The starting design was an antibody Fv directed at a rhodanese-related sulfurtransferase from Actinomycetes.

Target sequence: MTEATITRLLAEARRGLDRLTPADAYVAQQGGALLVDVRREDQRERFGAPPGALPIDLTILEWRLDPTSPWRLPLAVAGLRPVVFCQEGFSSSLAAARLQALGLTGATDIDGGFGAWAAAGLPVADTLPERVF

Starting design: VH: EVQLLESGGGLVQPGGSLRLSCAASGFTISSYDMSWVRQAPGKGLEWVSVIRKDSGKTYYADSVKGRFTISRDNSKNTLYLQMNSLRAEDTAVYYCTTYEIDFMLIPMDYWGQGTLVTVSS VL: DIVMTQSPLSLPVTPGEPASISCRSSQSLLGTSGYILLDWYLQKPGQSPQLLIYLLEYRASGVPDRFSGSGSGTDFTLKISRVEAEDVGVYYCMQSYHYKTTFGQGTKLEIK

Folding the sequences together gives this model.
């Protein structure tokens, strides 16, 4: 069986990423990196989320974090270090590569996604979530 | 045009039950967080409950938790509030609301006209 | 729960003069996004509440520019540069930081 095209594209996307283990992502967050949760709302409510992670729908991610976008979040400035995660660590690698293409050169993702974060015993909030726009 | 119309209010004795309805038109109820907010006569606004759009997860004010249940019927585009074990302090006008700000910073903030619930012997 | 405290609770104003309403939250309303999740509502006599200001400083559609919001993470101010007769009603601050929202007590603005 030949390798699926998406598997090759994922590998290509990851070559430019300094992917973080969950533990390293936690340390990076303490140093000012922004954890960006691109999971669906029902996944966050079912499984919880890292405290301080910012939910952004994957479909609008680039427009919210591009510093030149008129729809940018106030925090979306040059030098932002987004650490993107999904549930398993696949779509987040593609998203992080796209953020690097926008000029957010410190963008990366969490190896293994939220699943690996939780398995590492890192903090998970199951409390009332912050409202996101 | 968006409209929210509450119904089901009335006079009820302490310990009784009522079910409020909120008929929505001009939008699909399952696409927005839907809330109940109440206002006792001559008093301020008090948030009561919300049902989240995608997950359907519910949250309640402590004053009503365990007694009130928010729900929705997407086929009827209608929001409900089941109120059990009613107390005098539940006397209020009950508003059905929706609140959302999209990523273009356009707010979707709609309120119904309210329905009066009076809890009295 | 996040407690919202408004002052004054009653505000008589001469038409054409400025008015200022204060709101304080029991915790910071600065979201991870960088928005301050504080809204202002106006309830005119006999009407349902209407959104006036959202995310601290943005005016809802149709709201005149004489209304402005400002503040920090815990201290917020609504200003009306020149009060008009149509501005009478009760003003509420509301935190939108959590899905479990809370309102201030309300400030009744009246014409002297």

All structures and binding changes here were computed, not measured. Binder residues are marked HC (heavy chain) or LC (light chain), unmarked residues belong to the target, and numbering is sequential along each chain.

The Fv sat mainly on the target's terminal loop, Leu128 to Phe133. CDR-L1 also reached Leu54 and Leu73 to Leu75, while CDR-H3 met Ile60, Arg64 and Trp71. In CDR-H2, HC Arg52 formed salt bridges with Glu41 and Glu45.

## Step 1

The replacements were HC methionine 104 to arginine, LC threonine 32 to valine and LC tyrosine 99 to arginine. The methionine had touched Trp71, the threonine Leu54 and Glu130, and the tyrosine Pro129 and Arg131.

The variant was predicted to be roughly affinity-preserving and was not kept. LC Val32 added Gly52 but lost a hydrogen bond to Glu130. LC Arg99 paired with Glu41 but lay near positively charged Arg131, so gains and costs may have cancelled.

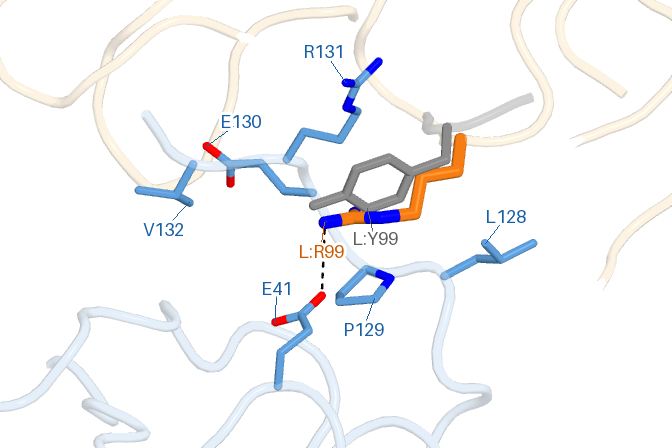
LC tyrosine 99 to arginine near Glu41 and Arg131, with the old side chain gray, the new one orange and target residues blue. In every panel, a dashed line is a polar contact in that particular model; the text goes by what most predictions agree on, which may be fewer bonds.

## Step 2

This step combined HC methionine 104 to glutamate, LC leucine 37 to tyrosine and LC lysine 100 to arginine. The old residues had touched Trp71, Phe133 and Leu128, respectively.

Against the starting design, the predicted advantage went to the variant, and all three replacements were carried forward. In CDR-L1, LC Tyr37 still met Phe133 and added hydrogen bonds to Glu130 and the Arg131 backbone. A ring tipped with a hydroxyl plausibly suited this partly polar site, though it was not tested alone. The other replacements kept their partners.

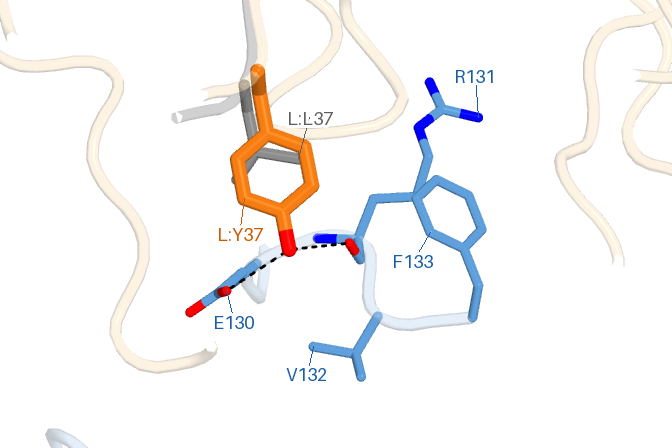
LC leucine 37 to tyrosine, with Glu130, Arg131 and Phe133.

## Step 3

Next came HC serine 55 to aspartate, LC serine 33 to tyrosine and LC leucine 55 to glutamine. The HC serine had hydrogen-bonded to Glu45 and the LC serine to Leu75 and Glu130, while the leucine lay against Phe133.

Predicted binding went down sharply, and no reliable bound arrangement emerged to explain why. Repulsion from Glu45, crowding in CDR-L1 and poorer cover for Phe133 were all possible.

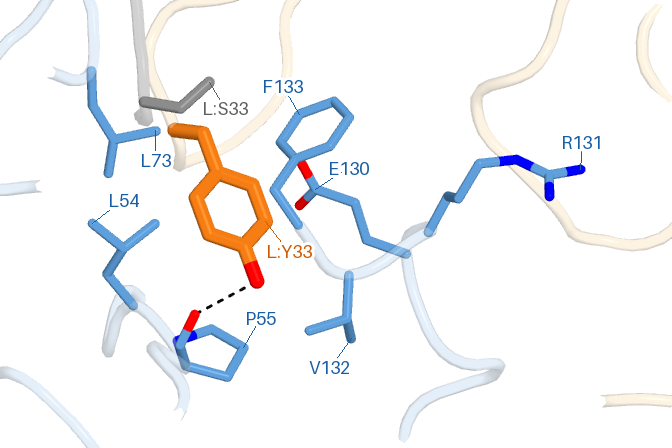
LC serine 33 to tyrosine, with Leu54, Leu73 and Glu130.

## Step 4

The sole replacement was HC leucine 105 to isoleucine, at a CDR-H3 position with no lasting target contact.

This was a predicted upgrade to binding and was kept. HC Ile105 settled against Phe133, and HC Phe103 regained a backbone hydrogen bond to Arg64. Branching nearer the backbone probably fitted the aromatic ring better.

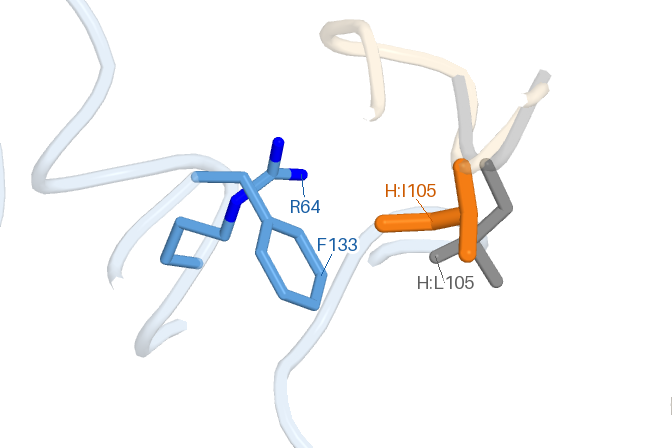
HC leucine 105 to isoleucine, with Arg64 and Phe133.

## Step 5

The replacements were HC glutamate 104 to methionine, LC threonine 32 to valine and LC histidine 98 to arginine. The glutamate had touched Trp71, the threonine Leu54 and Glu130, and the histidine Leu128 and Arg131.

The variant was computed to be affinity-lowering. The methionine and valine kept the existing contacts, but LC Arg98 and LC Arg100 lost Leu128, and HC Ile105 left Phe133. Looser packing along the terminal loop was a likely cause.

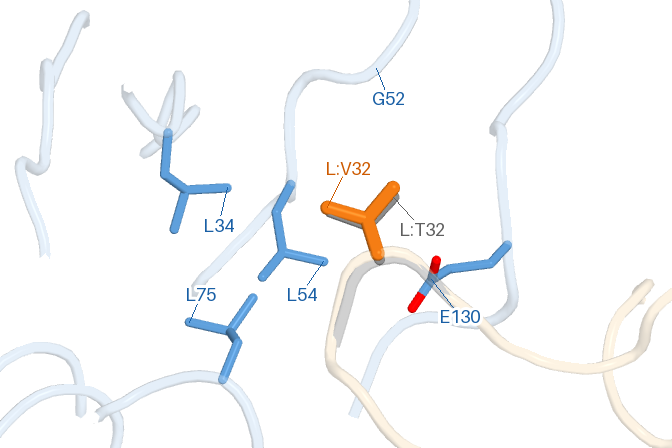
LC threonine 32 to valine, with Gly52, Leu54 and Glu130.

## Step 6

CDR-L3 received LC serine 96 to aspartate, LC tyrosine 99 to phenylalanine and LC arginine 100 to threonine. The serine and tyrosine had contacted Arg131, and the arginine Leu128.

Against the best design so far, the prediction was about a tie, so nothing was carried forward. LC Asp96 gained a salt bridge with Arg131, while LC Phe99 and LC Thr100 rested on Leu128. The new charge pair may only have repaid the cost of shedding water.

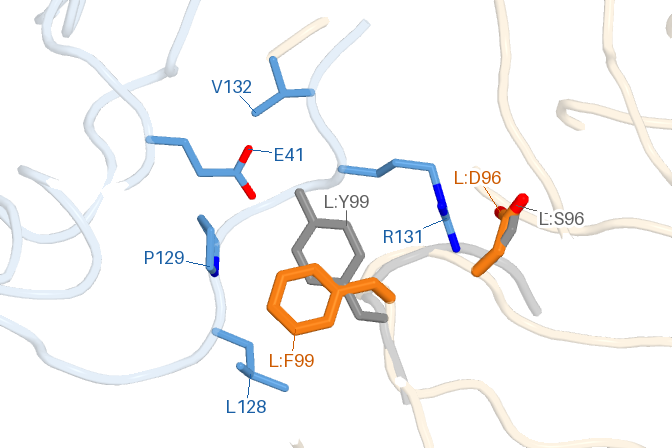
LC tyrosine 99 to phenylalanine and LC serine 96 to aspartate, with Leu128 and Arg131.

## Step 7

This step paired HC aspartate 102 to serine with LC threonine 32 to isoleucine. The aspartate had grazed Arg64, and the threonine had met Leu54 and, through its backbone, Glu130.

Predicted binding went up, and both replacements were kept. LC Ile32 retained those contacts and reached Gly52, while HC Ser102 stayed marginal. A larger nonpolar side chain beside Leu54 may have helped, but its effect could not be separated from removing the aspartate's charge.

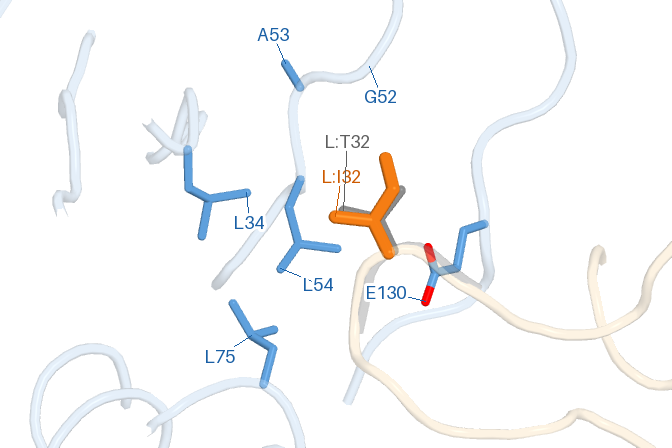
LC threonine 32 to isoleucine, with Gly52, Leu54 and Glu130.

## Step 8

The replacements were HC glutamate 104 to arginine, HC isoleucine 105 to leucine and LC histidine 98 to glutamine. The glutamate had touched Trp71, the isoleucine Phe133, and the histidine Leu128 and Arg131.

Together they were a predicted downgrade to binding. HC Arg104 still met Trp71, but HC Leu105 only brushed Phe133 and LC Gln98 lost Leu128. As in step 5, weaker packing on the terminal loop may have been responsible.

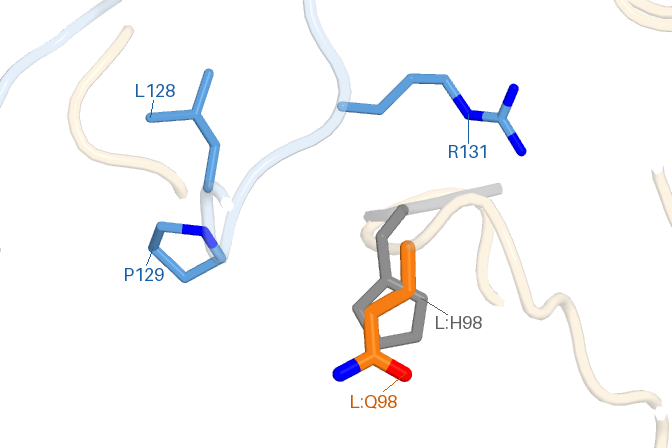
LC histidine 98 to glutamine, with Leu128, Pro129 and Arg131.

## Step 9

CDR-L3 received LC tyrosine 97 to leucine, LC histidine 98 to glutamate and LC arginine 100 to proline. The tyrosine had lain against Glu130 and the others against Leu128, with the tyrosine and histidine backbones also bonding to Arg131.

The variant was predicted to be affinity-lowering. None of the new residues held a lasting contact. Proline's rigidity, or a negative charge near Glu130, could have displaced the loop.

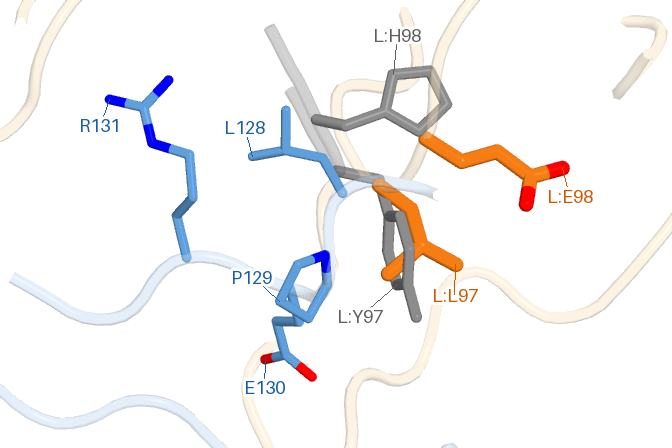
LC tyrosine 97 to leucine and LC histidine 98 to glutamate, with Leu128 through Arg131.

## Step 10

This step paired HC phenylalanine 103 to leucine with LC isoleucine 32 to tyrosine. The phenylalanine had nestled against Ile60, Trp63 and Trp71, and the isoleucine against Gly52 and Leu54.

The predicted advantage went to the best design so far, by a wide margin. HC Leu103 traded Trp63 for packing against Arg64, LC Tyr32 lost Leu54, and HC Ile105 left Phe133. Backbone hydrogen bonds survived, suggesting that side-chain shape was the problem.

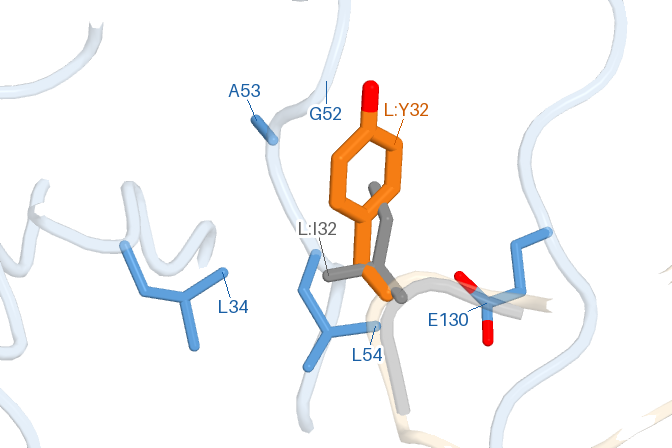
LC isoleucine 32 to tyrosine, with Gly52, Leu54 and Glu130.

## Step 11

The sole replacement was LC glycine 31 to asparagine, at a CDR-L1 position that had only skimmed Glu130.

Predicted binding went down. LC Asn31 hydrogen-bonded to Glu130, but LC Ile32 and LC Ser33 lost their own bonds to it. Glycine's small size or flexibility probably let those neighbours engage.

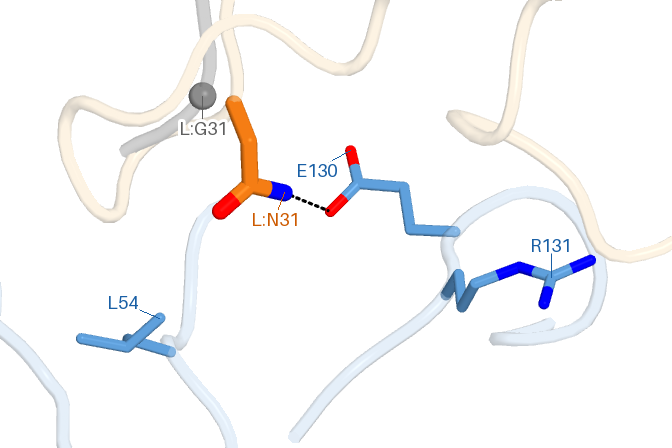
LC glycine 31 to asparagine, with Leu54, Glu130 and Arg131.

## Step 12

CDR-L1 received LC serine 33 to glutamine and LC tyrosine 37 to methionine. Both old residues had hydrogen-bonded to Glu130, the serine also to Leu75 and the tyrosine to Arg131.

This was a large predicted downgrade to binding. LC Gln33 reached Leu54, Val132 and the Phe133 backbone, and LC Met37 lay against Arg131 and Phe133. The earlier hydrogen bonds were gone, and the new contacts apparently could not compensate.

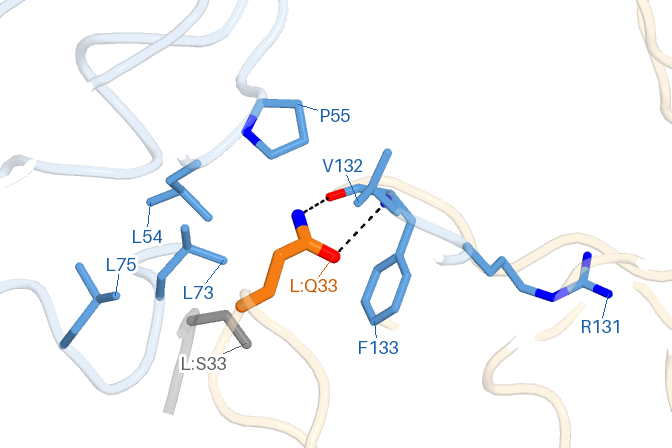
LC serine 33 to glutamine, with Leu54, Leu73, Val132 and Phe133.

## Step 13

CDR-H3 received HC isoleucine 101 to threonine and HC isoleucine 105 to leucine. Both isoleucines had pressed against Phe133.

The variant was modelled as strongly affinity-lowering. HC Thr101 made no consistent contact, HC Leu105 only grazed Arg64 and Phe133, and CDR-L3 lost backbone bonds to Arg131. Uncovering Phe133 may have loosened the whole terminal loop.

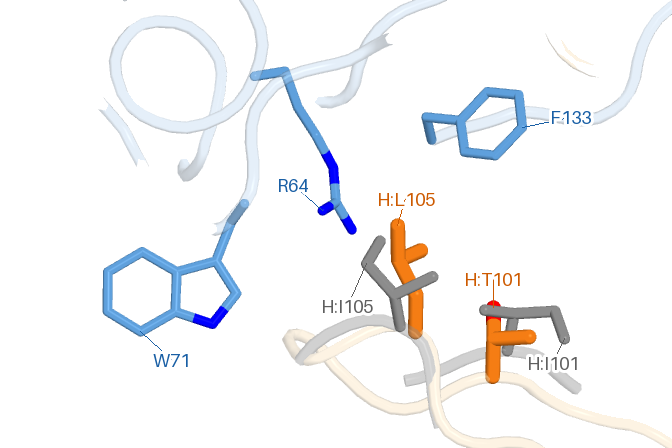
HC isoleucine 105 to leucine and HC isoleucine 101 to threonine, with Arg64, Trp71 and Phe133.

## Step 14

The replacements were HC serine 55 to glycine, LC tyrosine 35 to threonine and LC tyrosine 37 to lysine. The serine had bonded to Glu45. LC Tyr35 had covered Leu73, Pro74 and Phe133, and LC Tyr37 had met Glu130, Arg131 and Phe133.

The best design so far held a large predicted advantage. LC Lys37 formed a salt bridge with Glu130, but LC Thr35 kept only Pro74, HC Gly55 lost Glu45, and CDR-H3 shed contacts. These losses probably outweighed the new charge pair.

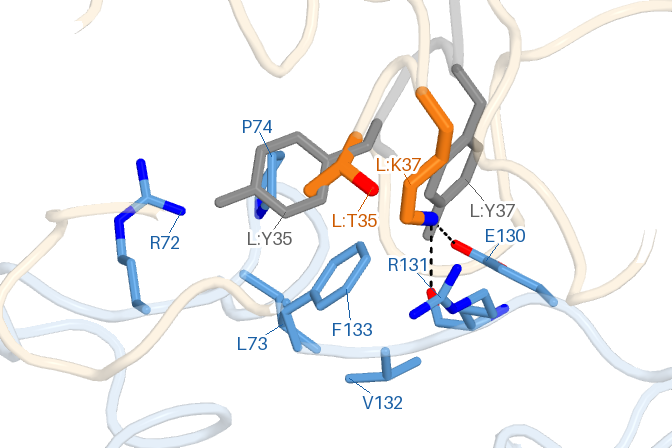
LC tyrosine 37 to lysine and LC tyrosine 35 to threonine, with Leu73, Pro74, Glu130 and Phe133.

## The resulting design

The overall best came from step 7 and was predicted to bind far better than the start. It carried HC Ser102, HC Glu104, HC Ile105, LC Ile32, LC Tyr37 and LC Arg100.

Final design: VH: EVQLLESGGGLVQPGGSLRLSCAASGFTISSYDMSWVRQAPGKGLEWVSVIRKDSGKTYYADSVKGRFTISRDNSKNTLYLQMNSLRAEDTAVYYCTTYEISFEIIPMDYWGQGTLVTVSS VL: DIVMTQSPLSLPVTPGEPASISCRSSQSLLGISGYIYLDWYLQKPGQSPQLLIYLLEYRASGVPDRFSGSGSGTDFTLKISRVEAEDVGVYYCMQSYHYRTTFGQGTKLEIK

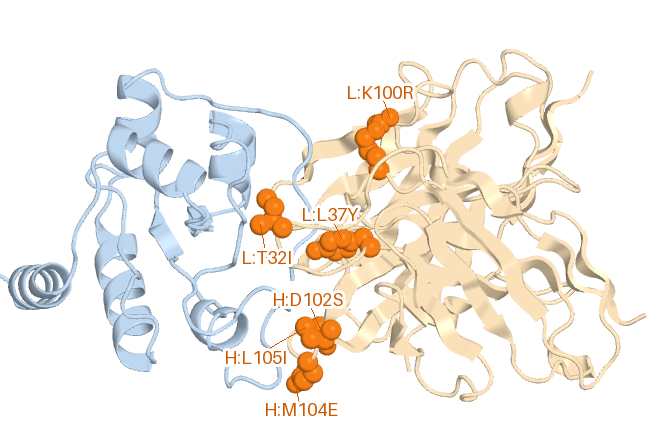
The whole final complex, with the target pale blue, the binder pale orange and side chains that differ from the start as orange spheres.

The predictions favored nonpolar cover around Phe133, supplied by HC Ile101, HC Ile105, LC Leu55, LC Tyr35 and LC Tyr37. They also favored hydrogen bonds to Glu130 and Arg131 from a small LC Ser33, LC Tyr37 and the CDR-L3 backbone, with glycine at LC 31 and LC His98 against Leu128. Elsewhere, the favored design had an aromatic ring at HC 103 against Ile60, Trp63 and Trp71, a branched aliphatic side chain at LC 32 beside Leu54, and HC Arg52 facing Glu41 and Glu45.

Although most replacements were tested in groups, the predictions argued against adding bulk at LC 31 to 33, stripping cover from Phe133, or giving up close packing and backbone hydrogen bonds for a new salt bridge.